Engineer: An arginine sits on a loop of our target with two more close by, giving the site a positively charged corner. The protein is bacterial RuvC, the crossover junction endodeoxyribonuclease, and the binder is a 64-residue minibinder.

The target sequence is: MSRPSIRTWRCQPEGGAVSVEPRIVLGIDPGLATTGYGVLSASGGRISLLDAGVIRSRRSLPLPARLAELHDGLLSVIEAFHPSVMGLEEIYSHYAHPVTAISMAHARGVFCFAAQKAGLRMISLPATTIKKLVTGNGRASKQQVAGMVARLLGIAHAEGPFDVTDALAAAIAAVESERQ

The starting binder is: QPPEDYEYLLVFEEIDPDLTNEETKEELRRKYPGWEPLSQPPNWDPETGREYGEEPVQVLLRRR

Backbone model:
């Protein structure tokens, strides 16, 4: 990308001039109780971390109210950073934890809806593709993905749950998938 | 070992549900000298955070 002779694609409005504005990419790891998010700036082959954290919903609320909280949390991130792209992991059937899969799908649907309304382009990638783009190994463990994310973005102490590092991985993978 | 050459720190912290956003950031600044809490706080504000309980959350900090 970024070269004048390359076929135009949706995310490259101009040739490879040094005045190309950075693209802001939002990565999301959906979960009804806890959603991870990560915000990156991508410019000239470089990726910089802008923010990362979690969006939560109250377990005591009925589902529609919980989804509204997740929606409002995502909008707050979108308003703060004005991303043009949202990266997330593709859904596939997962039989070990069907209640968790259903809950995640509810949250994911709300985020897809919000991103569409906000004009973000969505990039949905299989887990194996995200792992391969981030670590070079489509069968990498969660710990290996978290470690590579930390190294790529200059983050210390990548311990704890994987919500934030999985969201950042989705954002990195979204950036990398468009360079091909 | 302290990550002296890293720009960011990702921690997993219990947030006191009785503190405001700014009070929470001040506690984090005290616990992690030289680091500034960066994460957007829409879900760890005390007005809503009290209803999430004492579960730890991941917080991103940036080296000052």
């Amino acid at each position: 990308m970024s070269r004048p002779s390359i076929r135009t694609w949706r995310c490259q409005p101009e040739g490879g001039a040094v005045s190309v504005e950075p693209r802001i990419v939002l990565g999301i790891d959906p979960g009804l109780a806890t959603t991870g998010y990560g915000v990156l700036s991508a410019s000239g082959g470089r990726i910089s971390l802008l923010d990362a954290g979690v969006i939560r919903s109250r377990r005591s609320l009925p589902l529609p109210a919980r989804l509204a909280e997740l929606h409002d949390g995502l909008l707050s991130v979108i308003e703060a950073f004005h991303p043009s792209v949202m990266g997330l992991e593709e859904i596939y059937s997962h039989y070990a934890h069907p209640v968790t899969a259903i809950s995640m799908a509810h949250a994911r649907g709300v985020f897809c809806f919000a991103a569409q309304k906000a004009g973000l382009r969505m990039i949905s990638l299989p887990a194996t593709t995200i792992k391969k783009l981030v670590t070079g190994n489509g069968r990498a463990s969660k710990q290996q993905v978290a470690g590579m994310v930390a190294r790529l973005l200059g983050i210390a102490h990548a311990e704890g749950p994987f919500d934030v590092t999985d969201a950042l991985a989705a954002a990195i993978a979204a950036v990398e998938s468009e360079r091909q | 070992q302290p990550p002296e050459d890293y720009e960011y720190l990702l921690v997993f912290e219990e947030i006191d549900p009785d503190l405001t956003n700014e009070e929470t950031k001040e506690e984090l600044r005290r616990k992690y000298p030289g680091w500034e809490p960066l994460s957007q706080p829409p879900n760890w504000d005390p007005e809503t955070g009290r209803e999430y309980g004492e579960e730890p959350v991941q917080v991103l900090l940036r080296r000052r």

How do they fit together?

Analyst: Every structure and outcome here is a computed prediction, not a measurement. That arginine is the target's Arg58, near Arg56 and Arg59, and the binder's Glu51, Tyr52 and Glu55 face this loop. The binder's first strand pairs with the target's backbone around Gly154 and Ala156, while its Leu60 lies against the target's Leu49, Asp51 and Ala52. Each round is compared with the reference, the best design so far.

Engineer: What happens with Glu55→Lys and Leu60→Ile in the binder?

Analyst: The pair scores far below the starting design. Glu55 forms a salt bridge with the target's Arg59, so lysine would put like charges together. Isoleucine branches closer to the backbone than leucine and may sit differently against Leu49, Asp51 and Ala52. No reliable complex emerges, and either substitution could be responsible.

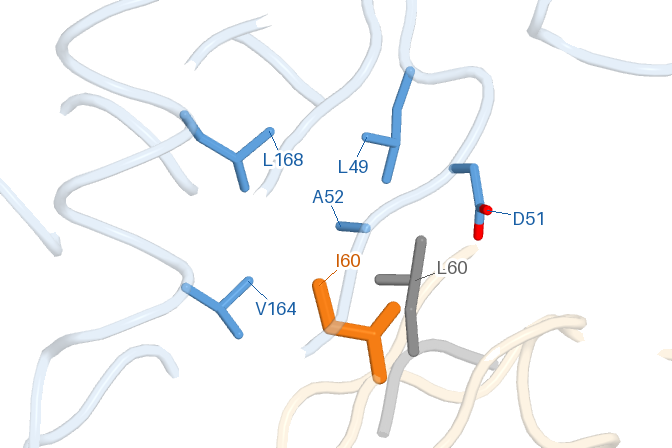
Leu60→Ile near the target's Leu49, Asp51 and Ala52, with the old side chain gray, the new one orange and target residues blue. The close-ups each come from a single predicted structure, whose polar contacts are dashed; the text counts only contacts that most of the models share.

Engineer: And Leu10→Phe with Tyr52→Val?

Analyst: They are predicted to diminish binding sharply, leaving the binder's placement uncertain. Leu10 rests on the target's Val164, where a rigid ring may not fit. Tyr52 lies along the target's Arg56, Ser57 and Arg58, a stretch that valine is probably too short to cover.

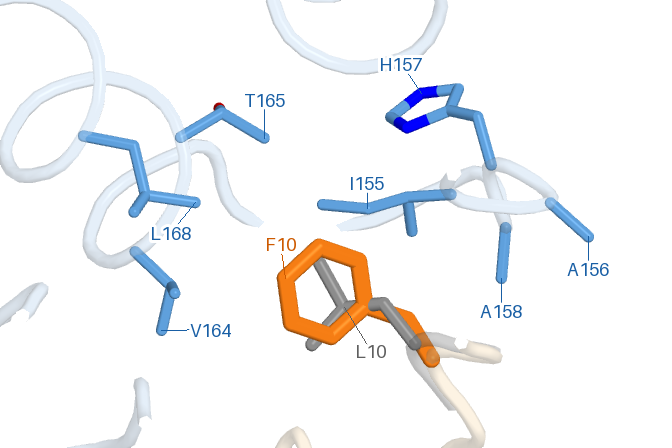
Leu10→Phe beside the target's Ala156, Ala158 and Val164.

Engineer: What about Tyr6→Gly?

Analyst: It scores above the reference and is carried forward. The tyrosine lies against the target's Gly154, Ile155 and Ala156, whereas glycine only grazes Gly154 and Ala156. The binder's Tyr8 and Asn43 also lose some packing, so the contacts don't explain the gain. Perhaps a more flexible backbone helps the neighbouring strand settle.

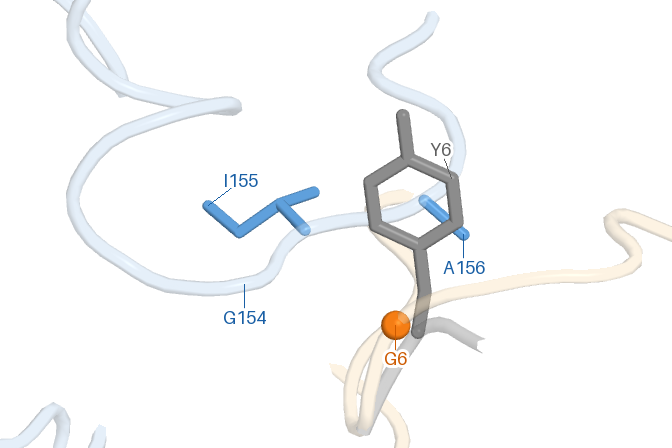
Tyr6→Gly next to the target's Gly154, Ile155 and Ala156.

Engineer: How do Asn21→Glu and Pro42→Leu fare?

Analyst: Together they score well below the reference. Position 21, in a binder helix, has no consistent target contact either way. Pro42 has none either, but leucine reaches the target's Tyr37, Ile55 and Gly73 and forms a backbone hydrogen bond with Val54. Those contacts look favorable, so the cost may lie within the binder, though neither substitution can be singled out.

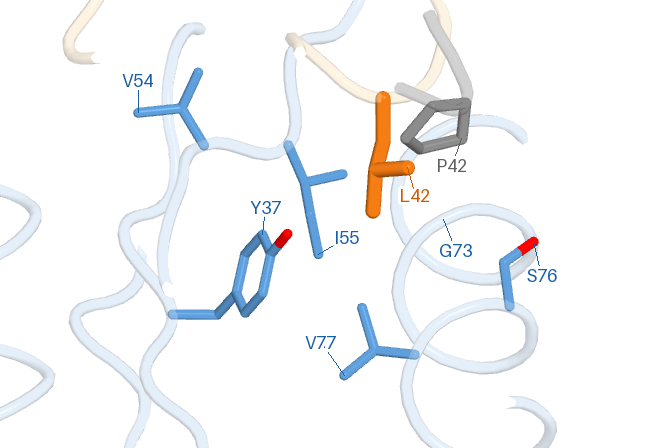
Pro42→Leu among the target's Tyr37, Val54, Ile55 and Gly73.

Engineer: What does Pro3→Glu do?

Analyst: It scores level with the reference, which stays. Proline sits against the target's Ala156, and glutamate just brushes it. That contact near the binder's tip seems to matter little here.

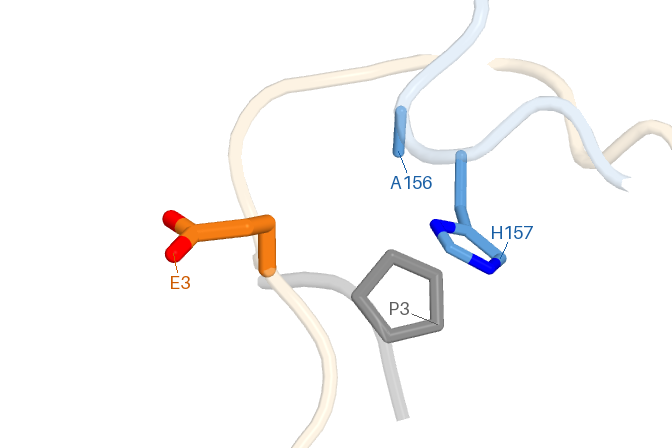
Pro3→Glu by the target's Ala156 and His157.

Engineer: And Val57→Tyr?

Analyst: Predicted binding is about unchanged, so valine stays. It packs against the target's Val54 and Arg56, which the larger tyrosine hardly reaches. Meanwhile the binder's Pro42 picks up both residues, and Tyr52 gains a hydrogen bond to the target's Glu69. The gains and losses may cancel.

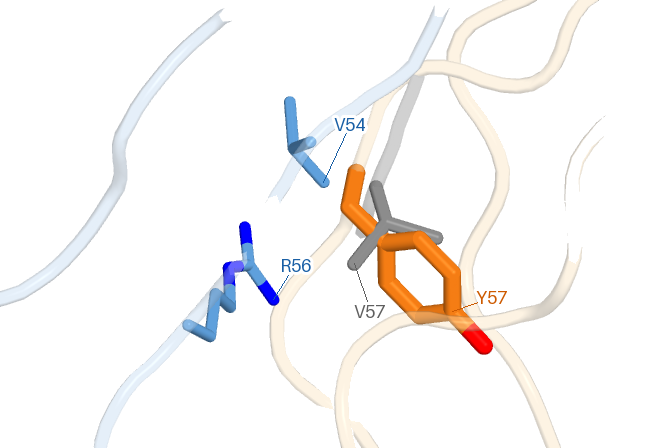
Val57→Tyr with the target's Val54 and Arg56.

Engineer: What comes of Leu9→Phe?

Analyst: It scores far below the reference. Leu9 only skims the target's Ile155, Ala156 and His157, yet with phenylalanine the model finds no dependable binding arrangement. Such light contacts don't account for so large a drop.

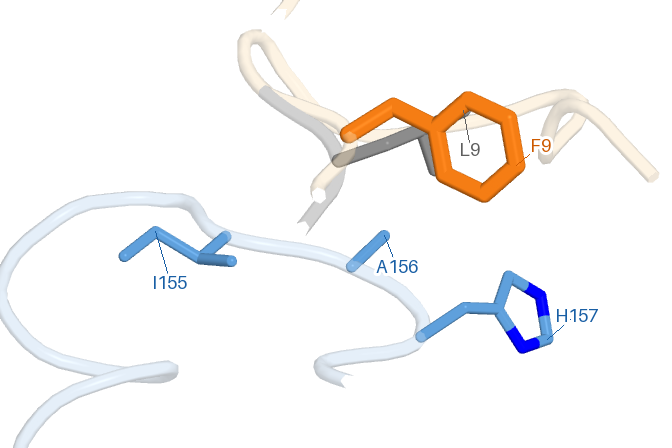
Leu9→Phe alongside the target's Ile155, Ala156 and His157.

Engineer: Suppose we take Tyr8→Glu and Glu55→Asp.

Analyst: That is predicted to diminish binding greatly, and no convincing complex forms. Tyr8 packs against the target's Leu49 and Ile155, hydrogen-bonds to Leu49's backbone, and pairs its own backbone with Gly154 and Ala156. Glutamate would bring a charge between those hydrophobic side chains. Asp55 keeps the negative charge but may fall short of the target's Arg59.

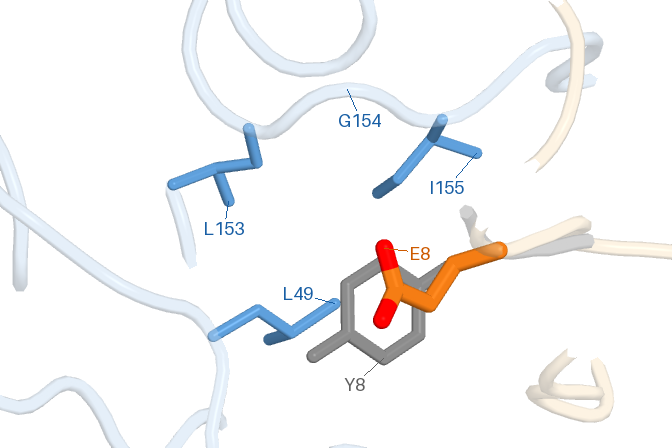
Tyr8→Glu near the target's Leu49, Gly154 and Ile155.

Engineer: What about Tyr8→Leu with Ser39→Lys?

Analyst: This round lands far below the reference too, without a trustworthy pose. Leucine is hydrophobic, but it lacks tyrosine's reach and the hydroxyl that can bond to the target's Leu49 backbone. Ser39 hydrogen-bonds to the backbone of the target's Ala52, a close contact that a long lysine may not preserve.

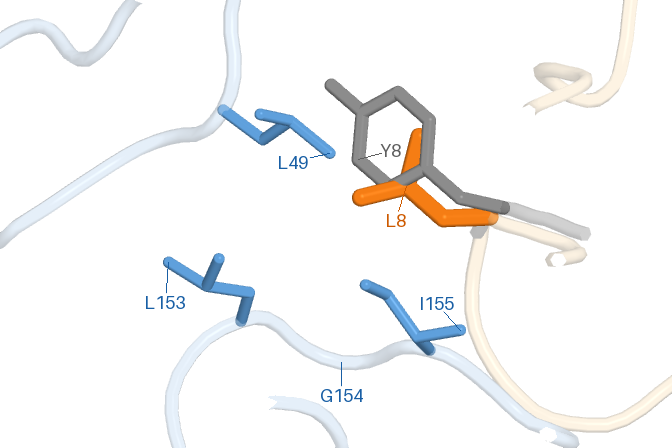
Tyr8→Leu facing the target's Leu49, Leu153 and Ile155.

Engineer: And Glu7→Asp, Leu10→Thr, Glu51→Arg and Tyr52→Asn together?

Analyst: The set scores far below the reference, and the binder's position becomes unclear. Glu7 pairs through its backbone with the target's Gly154. Leu10 does so with His157 and Glu159, while its side chain covers Ala158 and Val164, where threonine offers less hydrophobic surface. Arg51 would put a positive charge by the target's Arg58, and Asn52 gives up the ring along that loop. Any of these could contribute.

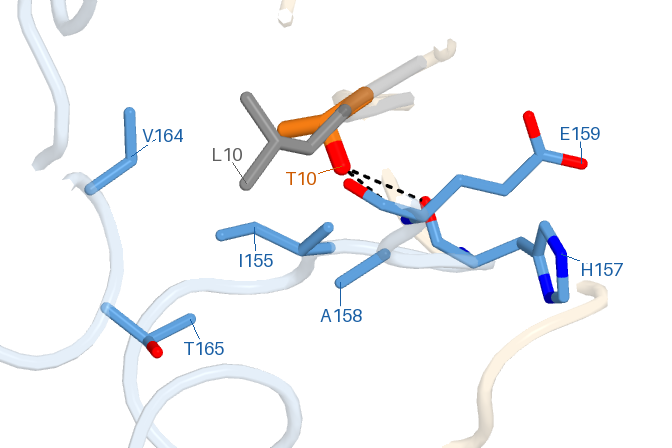
Leu10→Thr near the target's His157, Ala158, Glu159 and Val164.

Engineer: How about Ser39→Thr and Gln40→Val?

Analyst: They are predicted to boost binding, and both enter the reference. Thr39 keeps a small hydroxyl side chain, now bonding to the target's Asp51 instead of Ala52's backbone. Val40 loses the hydrogen bond from Gln40's backbone to the target's Tyr37 and makes no lasting contact. Further along the binder, Pro41 meets the target's Val54, Asn43 hydrogen-bonds to Arg56, and Asp45 forms a salt bridge with Arg58. The benefit may come from the whole loop shifting.

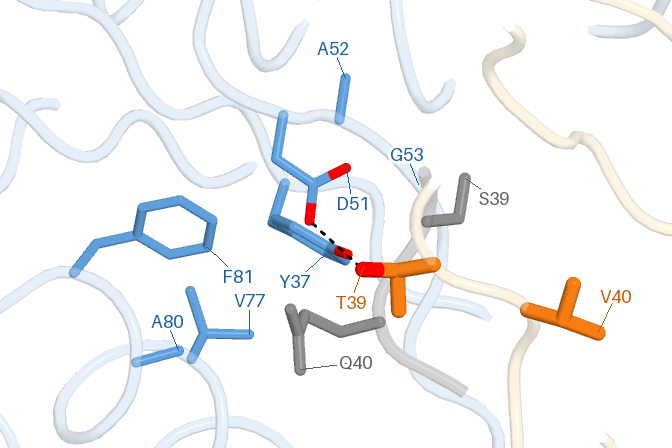
Ser39→Thr and Gln40→Val by the target's Tyr37, Asp51 and Ala52.

Engineer: What follows from Asp5→His and Val11→Tyr?

Analyst: The design scores far below the reference. Position 5 only grazes the target's Ala156 either way. Val11 scarcely meets the target's Glu159, while tyrosine packs against it and His157. The binder's Tyr8 and Gln58 add packing too, but Pro41 loses the target's Val54 and Asn43 loses its bond to Arg56. Contact gained along the strand may come at the loop's expense.

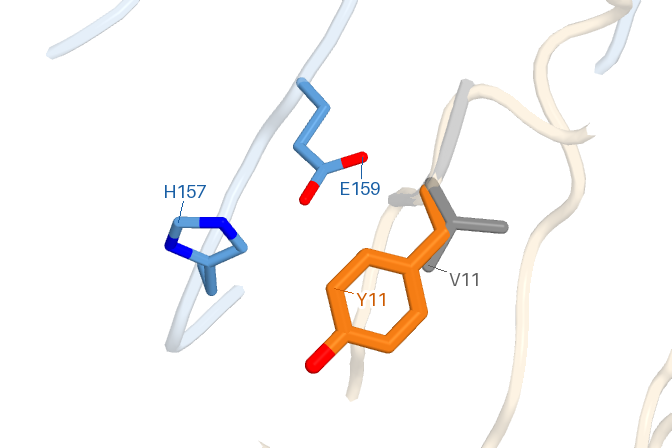
Val11→Tyr beside the target's His157 and Glu159.

Engineer: And Thr39→Glu, Glu51→Lys, Tyr52→Thr and Leu60→Val?

Analyst: A steep drop below the reference results, with no credible docked arrangement. Glu39 would replace a hydrogen bond to the target's Asp51 with a like charge, and Lys51 would face the positive Arg58. Thr52 and Val60 shrink side chains that cover the arginine loop and the surface from Leu49 to Ala52. Their separate effects are unknown.

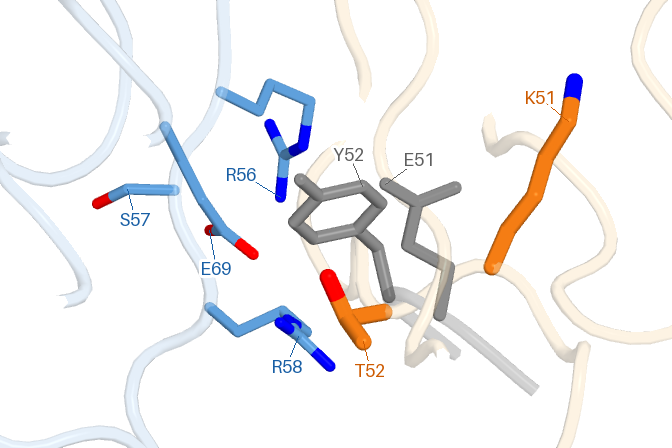
Tyr52→Thr and Glu51→Lys at the target's Arg56, Ser57 and Arg58.

Engineer: What about Pro3→Glu, Pro41→Arg, Pro42→Leu and Val57→Ile?

Analyst: This combination scores above the reference and replaces it. Glu3 now packs on the target's Ala156 and bonds to it through the backbone, which proline barely reached. Arg41 gives up Pro41's contact with the target's Val54, and Ile57 keeps valine's packing against Val54 and Arg56. Leu42 trades a backbone hydrogen bond to Arg56 for a largely hydrophobic patch of Tyr37, Ile55, Gly73 and Val77.

The binder's Asn43 switches from Arg56 to the target's Ser76 and Asp72 backbone, and Thr48 meets Arg58 as Asp45's salt bridge goes. Leu42 is a plausible contributor, but it also appears in the poorly scoring pair with Asn21→Glu, so its partners or surroundings seem to matter.

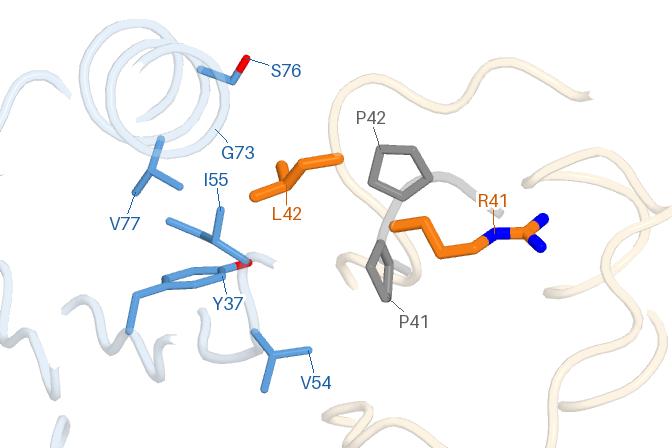
Pro42→Leu and Pro41→Arg near the target's Tyr37, Val54, Ile55 and Val77, with the old binder laid onto the new pose.

Engineer: What does Leu9→Phe do on this reference?

Analyst: It scores about even, so leucine stays. Leu9 packs against the target's His157, and phenylalanine adds Glu159 with no clear benefit. Given its earlier large penalty, tolerance for the ring apparently depends on the rest of the binder.

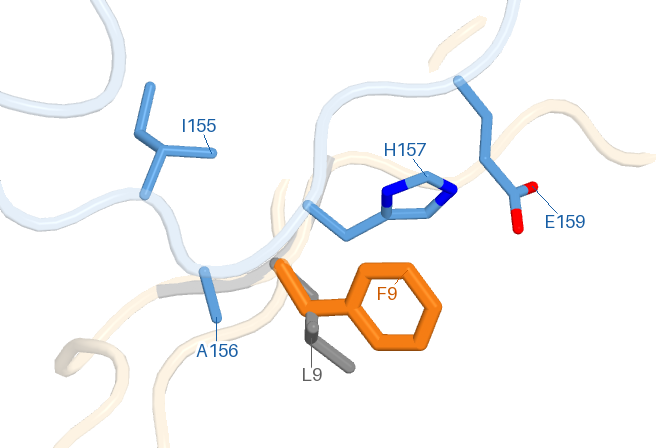
Leu9→Phe against the target's His157 and Glu159.

Engineer: Which design comes out best overall?

Analyst: The one carrying Pro3→Glu, Tyr6→Gly, Ser39→Thr, Gln40→Val, Pro41→Arg, Pro42→Leu and Val57→Ile. It scores far above the start, and its interface is confidently predicted.

Its sequence is: QPEEDGEYLLVFEEIDPDLTNEETKEELRRKYPGWEPLTVRLNWDPETGREYGEEPIQVLLRRR

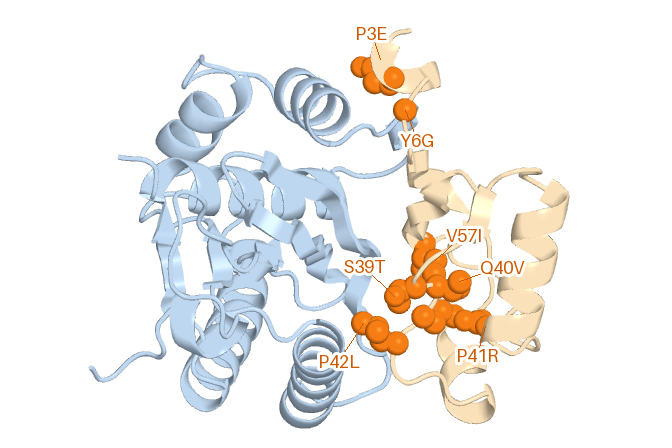
The whole final complex, with the target pale blue, the binder pale orange and side chains that differ from the start as orange spheres.

Engineer: So what does this target want from a binder?

Analyst: The predictions favor a strand whose backbone pairs with the target from Gly154 to Glu159, with Tyr8 reaching Leu49 and Ile155, and Leu10 covering Ala158 and Val164. They favor Leu60 against the target's Leu49 to Ala52, and a small hydroxyl side chain at binder position 39 beside Asp51. At the arginine loop, they favor Tyr52's ring, with acidic Glu51 and Glu55 for Arg58 and Arg59. In the best design's loop, Leu42 also covers the patch by the target's Tyr37 and Val77, while polar Asn43 bonds to Ser76.

They disfavor positive charges facing the arginines, long charged residues at position 39, and smaller side chains at binder positions 8 and 52, although all that evidence comes from combined substitutions. Extra bulk along the first strand brings no predicted gain, and at position 6 glycine is favored over tyrosine despite touching less of the target.